The target is a bacterial DUF669 domain-containing protein.

Target sequence: MDNNNIERELDWDSEINKESEFTLLPEGDYNFTVVSFERARHQGSAKLPPCNKAIVKIKIDGGELGSTTIQHNLFLHTKCEGMLSEFFIAIGLKKHGEKLAMNWNAVQGKTGRCKVYIDTYTRNDGTEGQSNKIKRFLEPAQQSAPAAPSWKTGNKGGW

Starting binder sequence: MSKKEKFIEEFEQLVKDLIIDLRKLLKRFKSGEIDDKEFIKELNEIMDEYNQFKDYLIDRNNQ

All structures and binding effects here are model predictions, so experiments might show something different.

## Candidate 1: Phe29Leu

With Phe29Leu, the interaction is predicted to be reinforced. Position 29, in the binder's first helix, makes no lasting contact with the target as either residue, and the differences appear in the second helix. Binder Tyr50 now lies against target Lys47 and hydrogen-bonds to its backbone, and binder Phe53 reaches target Leu48, while binder Gln52 loses touch with target Met83. The smaller side chain may let the helices settle differently against the target. The substitution is carried forward.

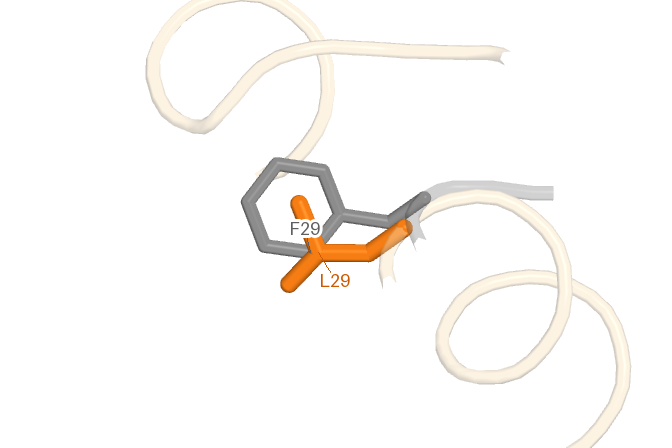
Phe29Leu, with no target residue near enough to draw; in the close-ups, the old side chain is gray, the new one orange and target residues blue. Here and below, any dashes link polar atoms that lie close in one sampled model; the discussion ignores those that don't recur across predictions.

## Candidate 2: Lys37Arg

The Lys37Arg variant's modelled grip is about as tight as that of the best design so far. Lysine, in the second helix, only grazes target Asn124, and arginine finds no steady partner. Exchanging positive side chains at this fringe seems to matter little, and Lys37 stays.

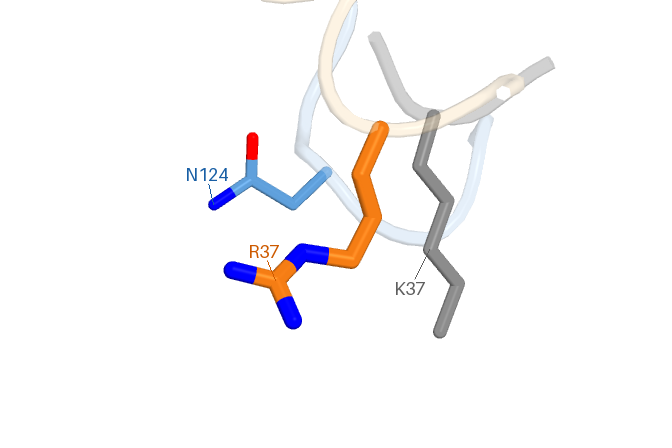
Lys37Arg, shown with target Asn124.

## Candidate 3: Ile20Arg

For Ile20Arg, predicted binding is flat. Both residues rest against target Ala46 from the first helix. The hydrocarbon stem of arginine can probably cover an alanine methyl group much as isoleucine does, while its charge gains no partner. Ile20 is kept.

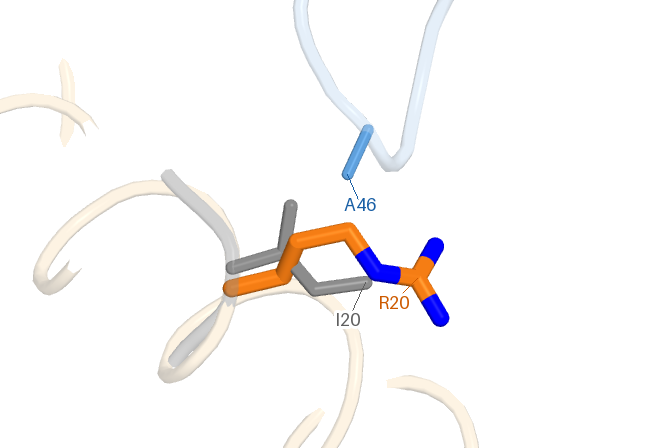
Ile20Arg, shown with target Ala46.

## Candidate 4: Asp55Phe

After Asp55Phe, the binder is expected to gain affinity over the best design so far. Aspartate, in the second helix, forms a salt bridge with Lys135 on a target strand. Phenylalanine gives up that pairing but still lies against the lysine, and it also reaches target Tyr117. An exposed salt bridge often yields little once the cost of shedding water is paid, so an uncharged residue may suit this spot better, whether or not the ring itself matters. The substitution is carried forward alongside Phe29Leu.

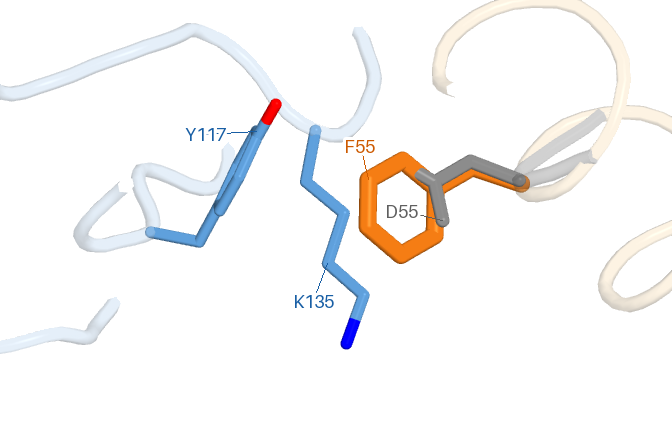
Asp55Phe, shown with target Tyr117 and Lys135.

## Candidate 5: Leu18Asn

The binder with Leu18Asn is a comparable prospect to the best design so far in predicted binding. Leucine, in the first helix, has no persistent target contact, whereas asparagine touches target Lys47 and hydrogen-bonds to it. Binder Asp21 gains a salt bridge to that lysine, and binder Glu49 meets it too while hydrogen-bonding to target His42.

In exchange, binder Tyr50 loses its hydrogen bond to the Lys47 backbone, binder Phe53 leaves Lys47, and binder Gln52 comes off target His72. The gains and losses appear to cancel, and Leu18 remains.

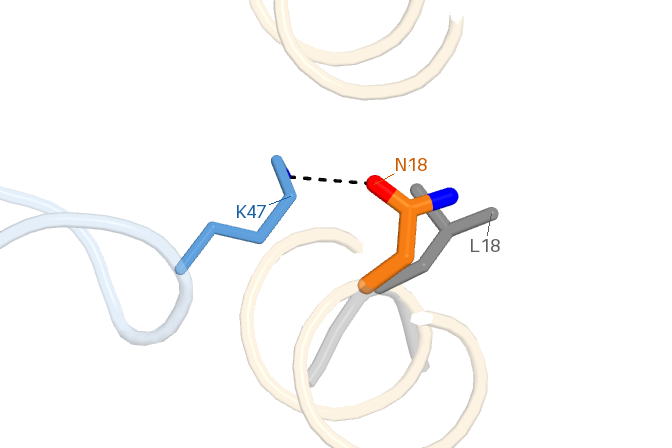
Leu18Asn, shown with target Lys47.

## Candidate 6: Asp48Asn

Asp48Asn leaves computed affinity essentially unchanged. The aspartate, midway along the second helix, forms a salt bridge with target Lys133, which the neutral amide merely brushes. This charge pair apparently contributes little on balance. The design keeps Asp48.

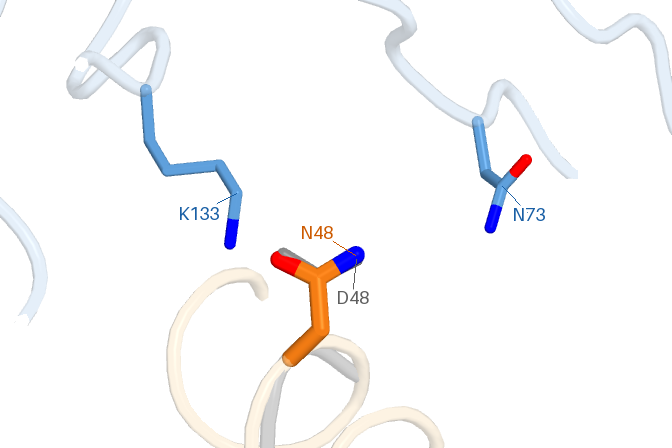
Asp48Asn, shown with target Asn73 and Lys133.

## Candidate 7: Phe55Leu

With Phe55Leu, the predicted interaction is undisturbed. Leucine sits against target Tyr117 and Lys135 just as phenylalanine does, which suggests that this site does not require an aromatic ring. With no advantage to the change, Phe55 stays.

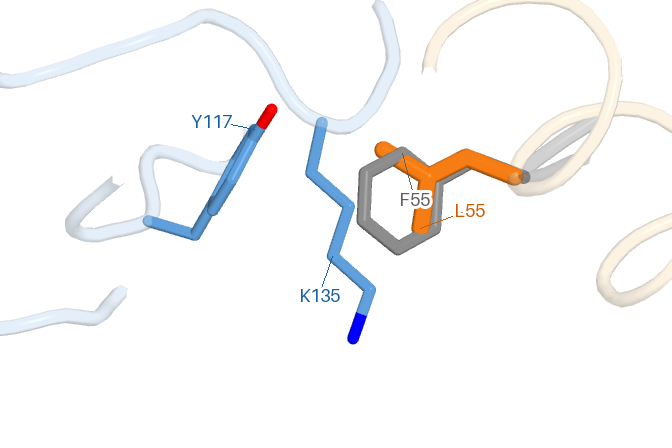
Phe55Leu, shown with target Tyr117 and Lys135.

## Candidate 8: Gln52Asn

The Gln52Asn variant's modelled hold on the target is looser than that of the best design so far. From the second helix, glutamine lies against target His72 and hydrogen-bonds to the backbone of target Asn73. Asparagine loses that bond and only skims target His72, Met83 and Ile134. It offers the same amide on a stem one carbon shorter, so the position seems sensitive to exactly where the polar group sits. Gln52 is retained.

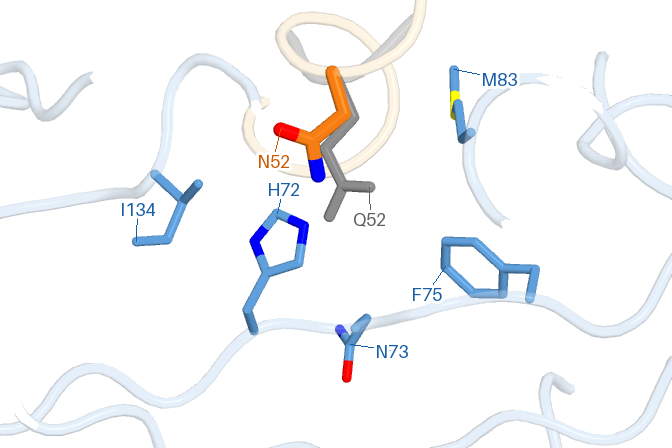
Gln52Asn, shown with target His72, Asn73, Phe75, Met83 and Ile134.

## Candidate 9: Gln52His

For Gln52His, predicted binding is down. Histidine preserves both the packing against target His72 and the hydrogen bond to the target Asn73 backbone, and it adds a hydrogen bond to His72. The contacts therefore do not explain the loss. Taken with the asparagine result, it may mean that glutamine's length and flexibility fit in a way that neither a shorter amide nor a rigid ring can match. Gln52 again stays.

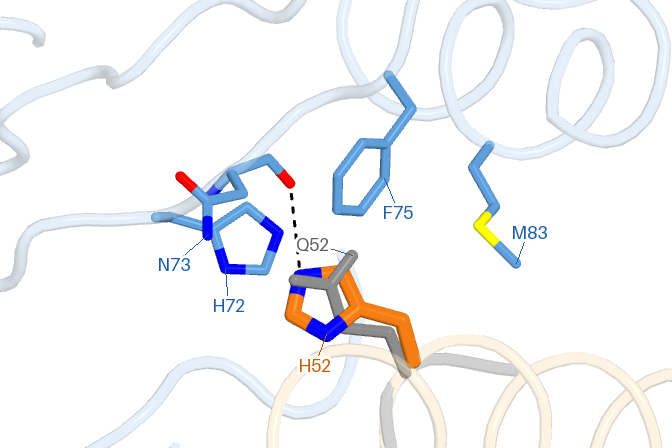
Gln52His, shown with target His72, Asn73, Phe75 and Met83.

## Candidate 10: Asp21Leu

After Asp21Leu, the binder shows a large predicted loss of affinity relative to the best design so far. Aspartate, in the first helix, nestles against Ser45 and Ala46 in a target loop and hydrogen-bonds to the Ala46 backbone. The leucine variant cannot be placed reliably on the target, so its contacts are unknown. A plausible reading is that the aspartate anchors this loop through a bond that a hydrocarbon side chain cannot make. Asp21 is kept.

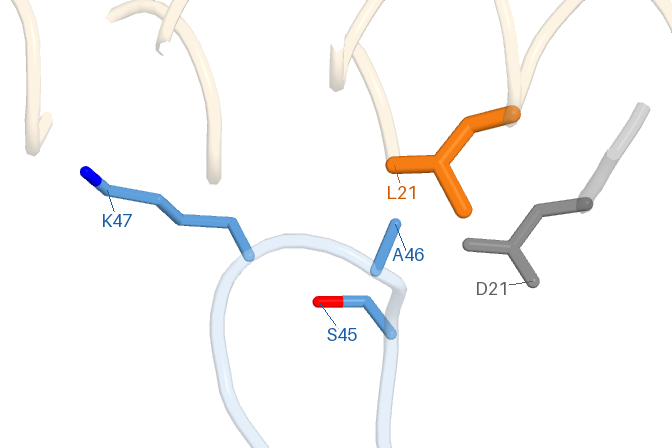
Asp21Leu, shown with target Ser45, Ala46 and Lys47.

## Candidate 11: Glu49Ile

The binder with Glu49Ile is computed to be weaker than the best design so far. Glutamate, in the second helix, hydrogen-bonds to target Ser45, while isoleucine instead leans on target Phe75. Binder Asp48 gains a hydrogen bond to target Asn73, and binder Phe53 trades target Leu48 for Lys79. Binder Tyr50 loses its bond to the target Lys47 backbone.

With so much shifting, no single contact can be blamed. A nonpolar side chain that branches close to the backbone may fit poorly beside this partly polar patch. Glu49 remains.

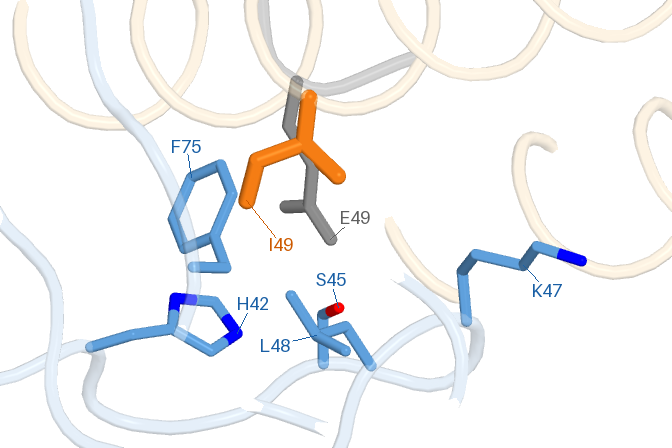
Glu49Ile, shown with target His42, Ser45, Lys47, Leu48 and Phe75.

## Candidate 12: Phe53Leu

Phe53Leu lowers the expected affinity. Phenylalanine reaches from the second helix across target Lys47, Leu48, Cys80 and Met83, and leucine retains only Lys47. Binder Tyr50 also loses its hydrogen bond to the Lys47 backbone. Binder Asp21 gains a salt bridge to Lys47, and binder Glu49 gains packing on that lysine and a hydrogen bond to target His42, but these evidently do not compensate. The broad ring is probably needed to span this largely hydrophobic surface, and Phe53 is retained.

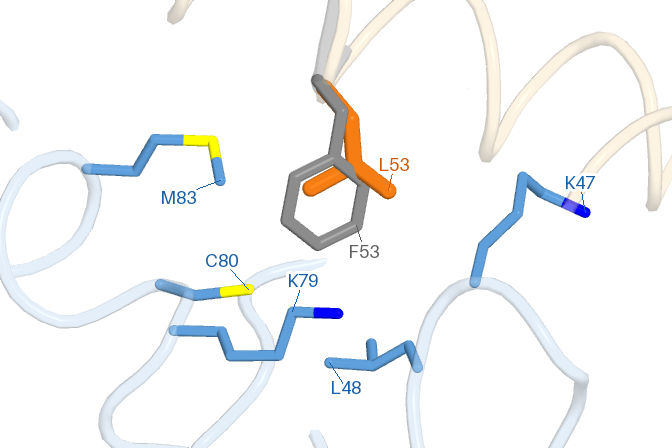
Phe53Leu, shown with target Lys47, Leu48, Lys79, Cys80 and Met83.

## Candidate 13: Glu49Gln

With Glu49Gln, the modelled interaction holds steady. Glutamine keeps the hydrogen bond to target Ser45 and adds contact with target Leu48 and Phe75. The negative charge thus looks dispensable when length and polarity are preserved, though the extra packing brings no clear benefit. The design keeps Glu49.

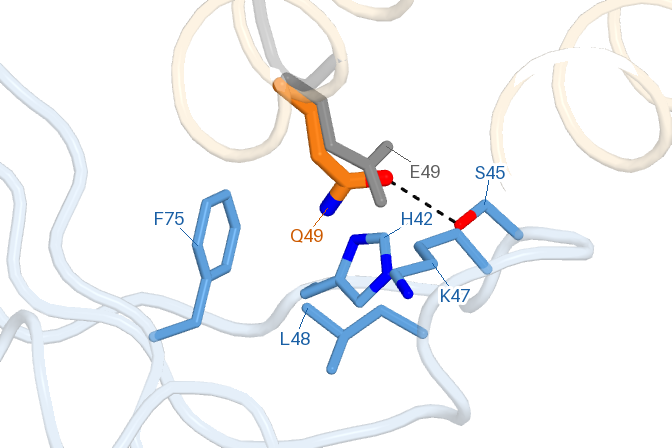
Glu49Gln, shown with target His42, Ser45, Lys47, Leu48 and Phe75.

## Candidate 14: Asp17Phe

The Asp17Phe variant's predicted grip is no tighter or looser than before. Both side chains lie against target Ala46 and Lys47 from the first helix. Because such different residues fare alike, this position probably supplies only general surface contact, unlike binder Asp21 one helical turn away. Asp17 stays.

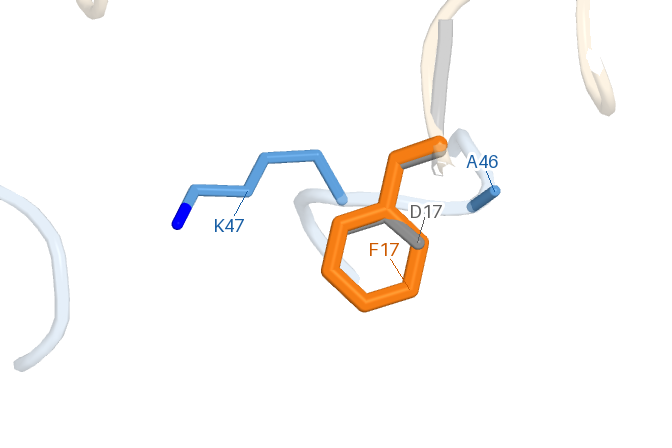
Asp17Phe, shown with target Ala46 and Lys47.

## Candidate 15: Arg60Lys

For Arg60Lys, computed binding is level with the best design so far. Near the end of the second helix, neither residue engages the target consistently. The substitution preserves the charge and has no evident contact to disturb. Arg60 is kept.

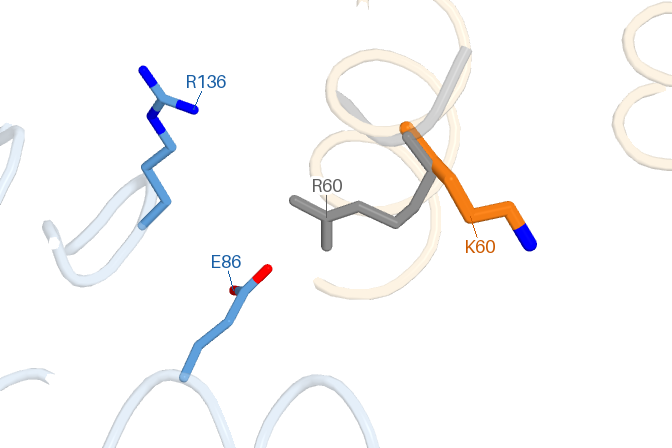
Arg60Lys, shown with target Glu86 and Arg136.

## Candidate 16: Phe55Asn

After Phe55Asn, the binder is expected to match the best design so far in affinity. Asparagine still rests on target Lys135 but no longer reaches target Tyr117, so that contact appears optional. Phenylalanine, leucine and asparagine all fare similarly, and all lack the charge of the original aspartate. The earlier gain may therefore owe more to removing that charge than to adding hydrophobic surface, although the contacts do not show why. Phe55 remains.

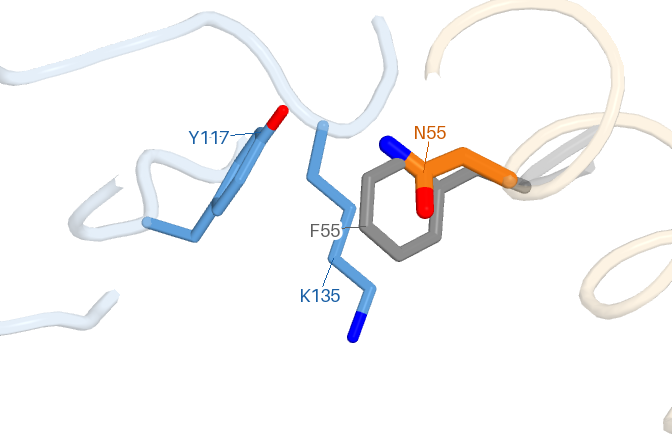
Phe55Asn, shown with target Tyr117 and Lys135.

## Candidate 17: Glu49Arg

The binder with Glu49Arg is comparable to the best design so far in predicted strength. Arginine gives up the hydrogen bond to target Ser45 and lies against target His42 and Phe75. Binder Asp21 loses its packing on target Ala46, and binder Tyr50 loses both its packing and its hydrogen bond at target Lys47.

Isoleucine also loses the hydrogen bonds to Ser45 and Lys47, so their absence alone is unlikely to explain its poorer result. What glutamate, glutamine and arginine share is a long, flexible stem with a polar tip. Glu49 stays.

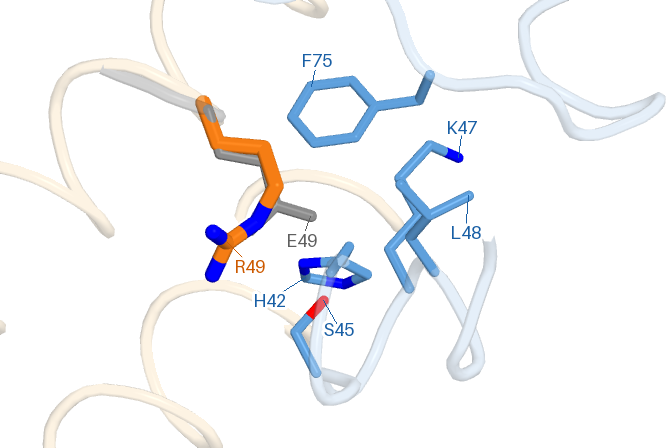
Glu49Arg, shown with target His42, Ser45, Lys47, Leu48 and Phe75.

## The resulting design

The best design overall is Phe29Leu/Asp55Phe. It is predicted to bind better than the starting design, and its interface is modelled with confidence.

Final binder sequence: MSKKEKFIEEFEQLVKDLIIDLRKLLKRLKSGEIDDKEFIKELNEIMDEYNQFKFYLIDRNNQ

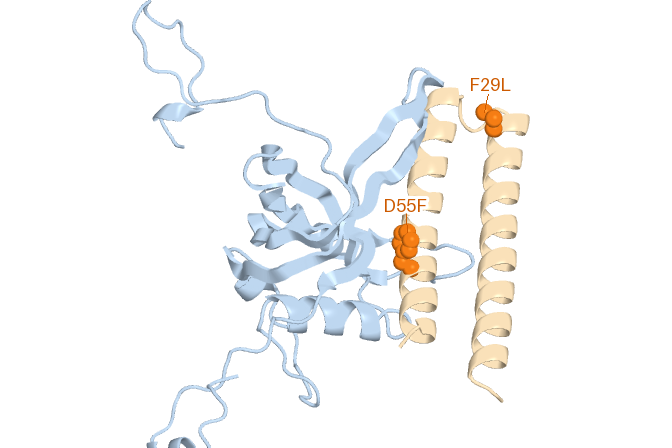
The final complex, with the target in pale blue, the binder in pale orange and the side chains that differ from the start as orange spheres.

## What the predictions favor

The predictions favor a binder that meets the target's Ser45 to Leu48 loop with both helices and runs its second helix along the neighbouring strands and helix. The clearest requirements are at binder positions 21, 52 and 53. Asp21 offers a small polar group to the target Ala46 backbone, Gln52 extends a flexible amide to the target Asn73 backbone, and Phe53 spreads a large ring over target Lys47, Leu48, Cys80 and Met83.

Binder position 55, beside target Lys135, does well with an uncharged side chain, and position 49 accepts long polar residues of either charge or none. Away from the interface, leucine is preferred to phenylalanine at position 29. Binder positions 17, 18, 20, 37, 48 and 60 each tolerate the substitution tried.

Other binder residues contribute contacts in the model, but their preferences are untested. Asn44 hydrogen-bonds to the target Thr122 backbone, Tyr50 engages target Lys47, Tyr56 covers target Gly82, Met83 and Glu86, and Asp59 pairs with target Arg136.

The predictions argue most strongly against leucine at binder position 21, and also against asparagine or histidine at 52, leucine at 53, isoleucine at 49 and a return to aspartate at 55. An added hydrogen bond or salt bridge does not by itself raise predicted affinity here, and the shape and reach of the key side chains appear to matter more.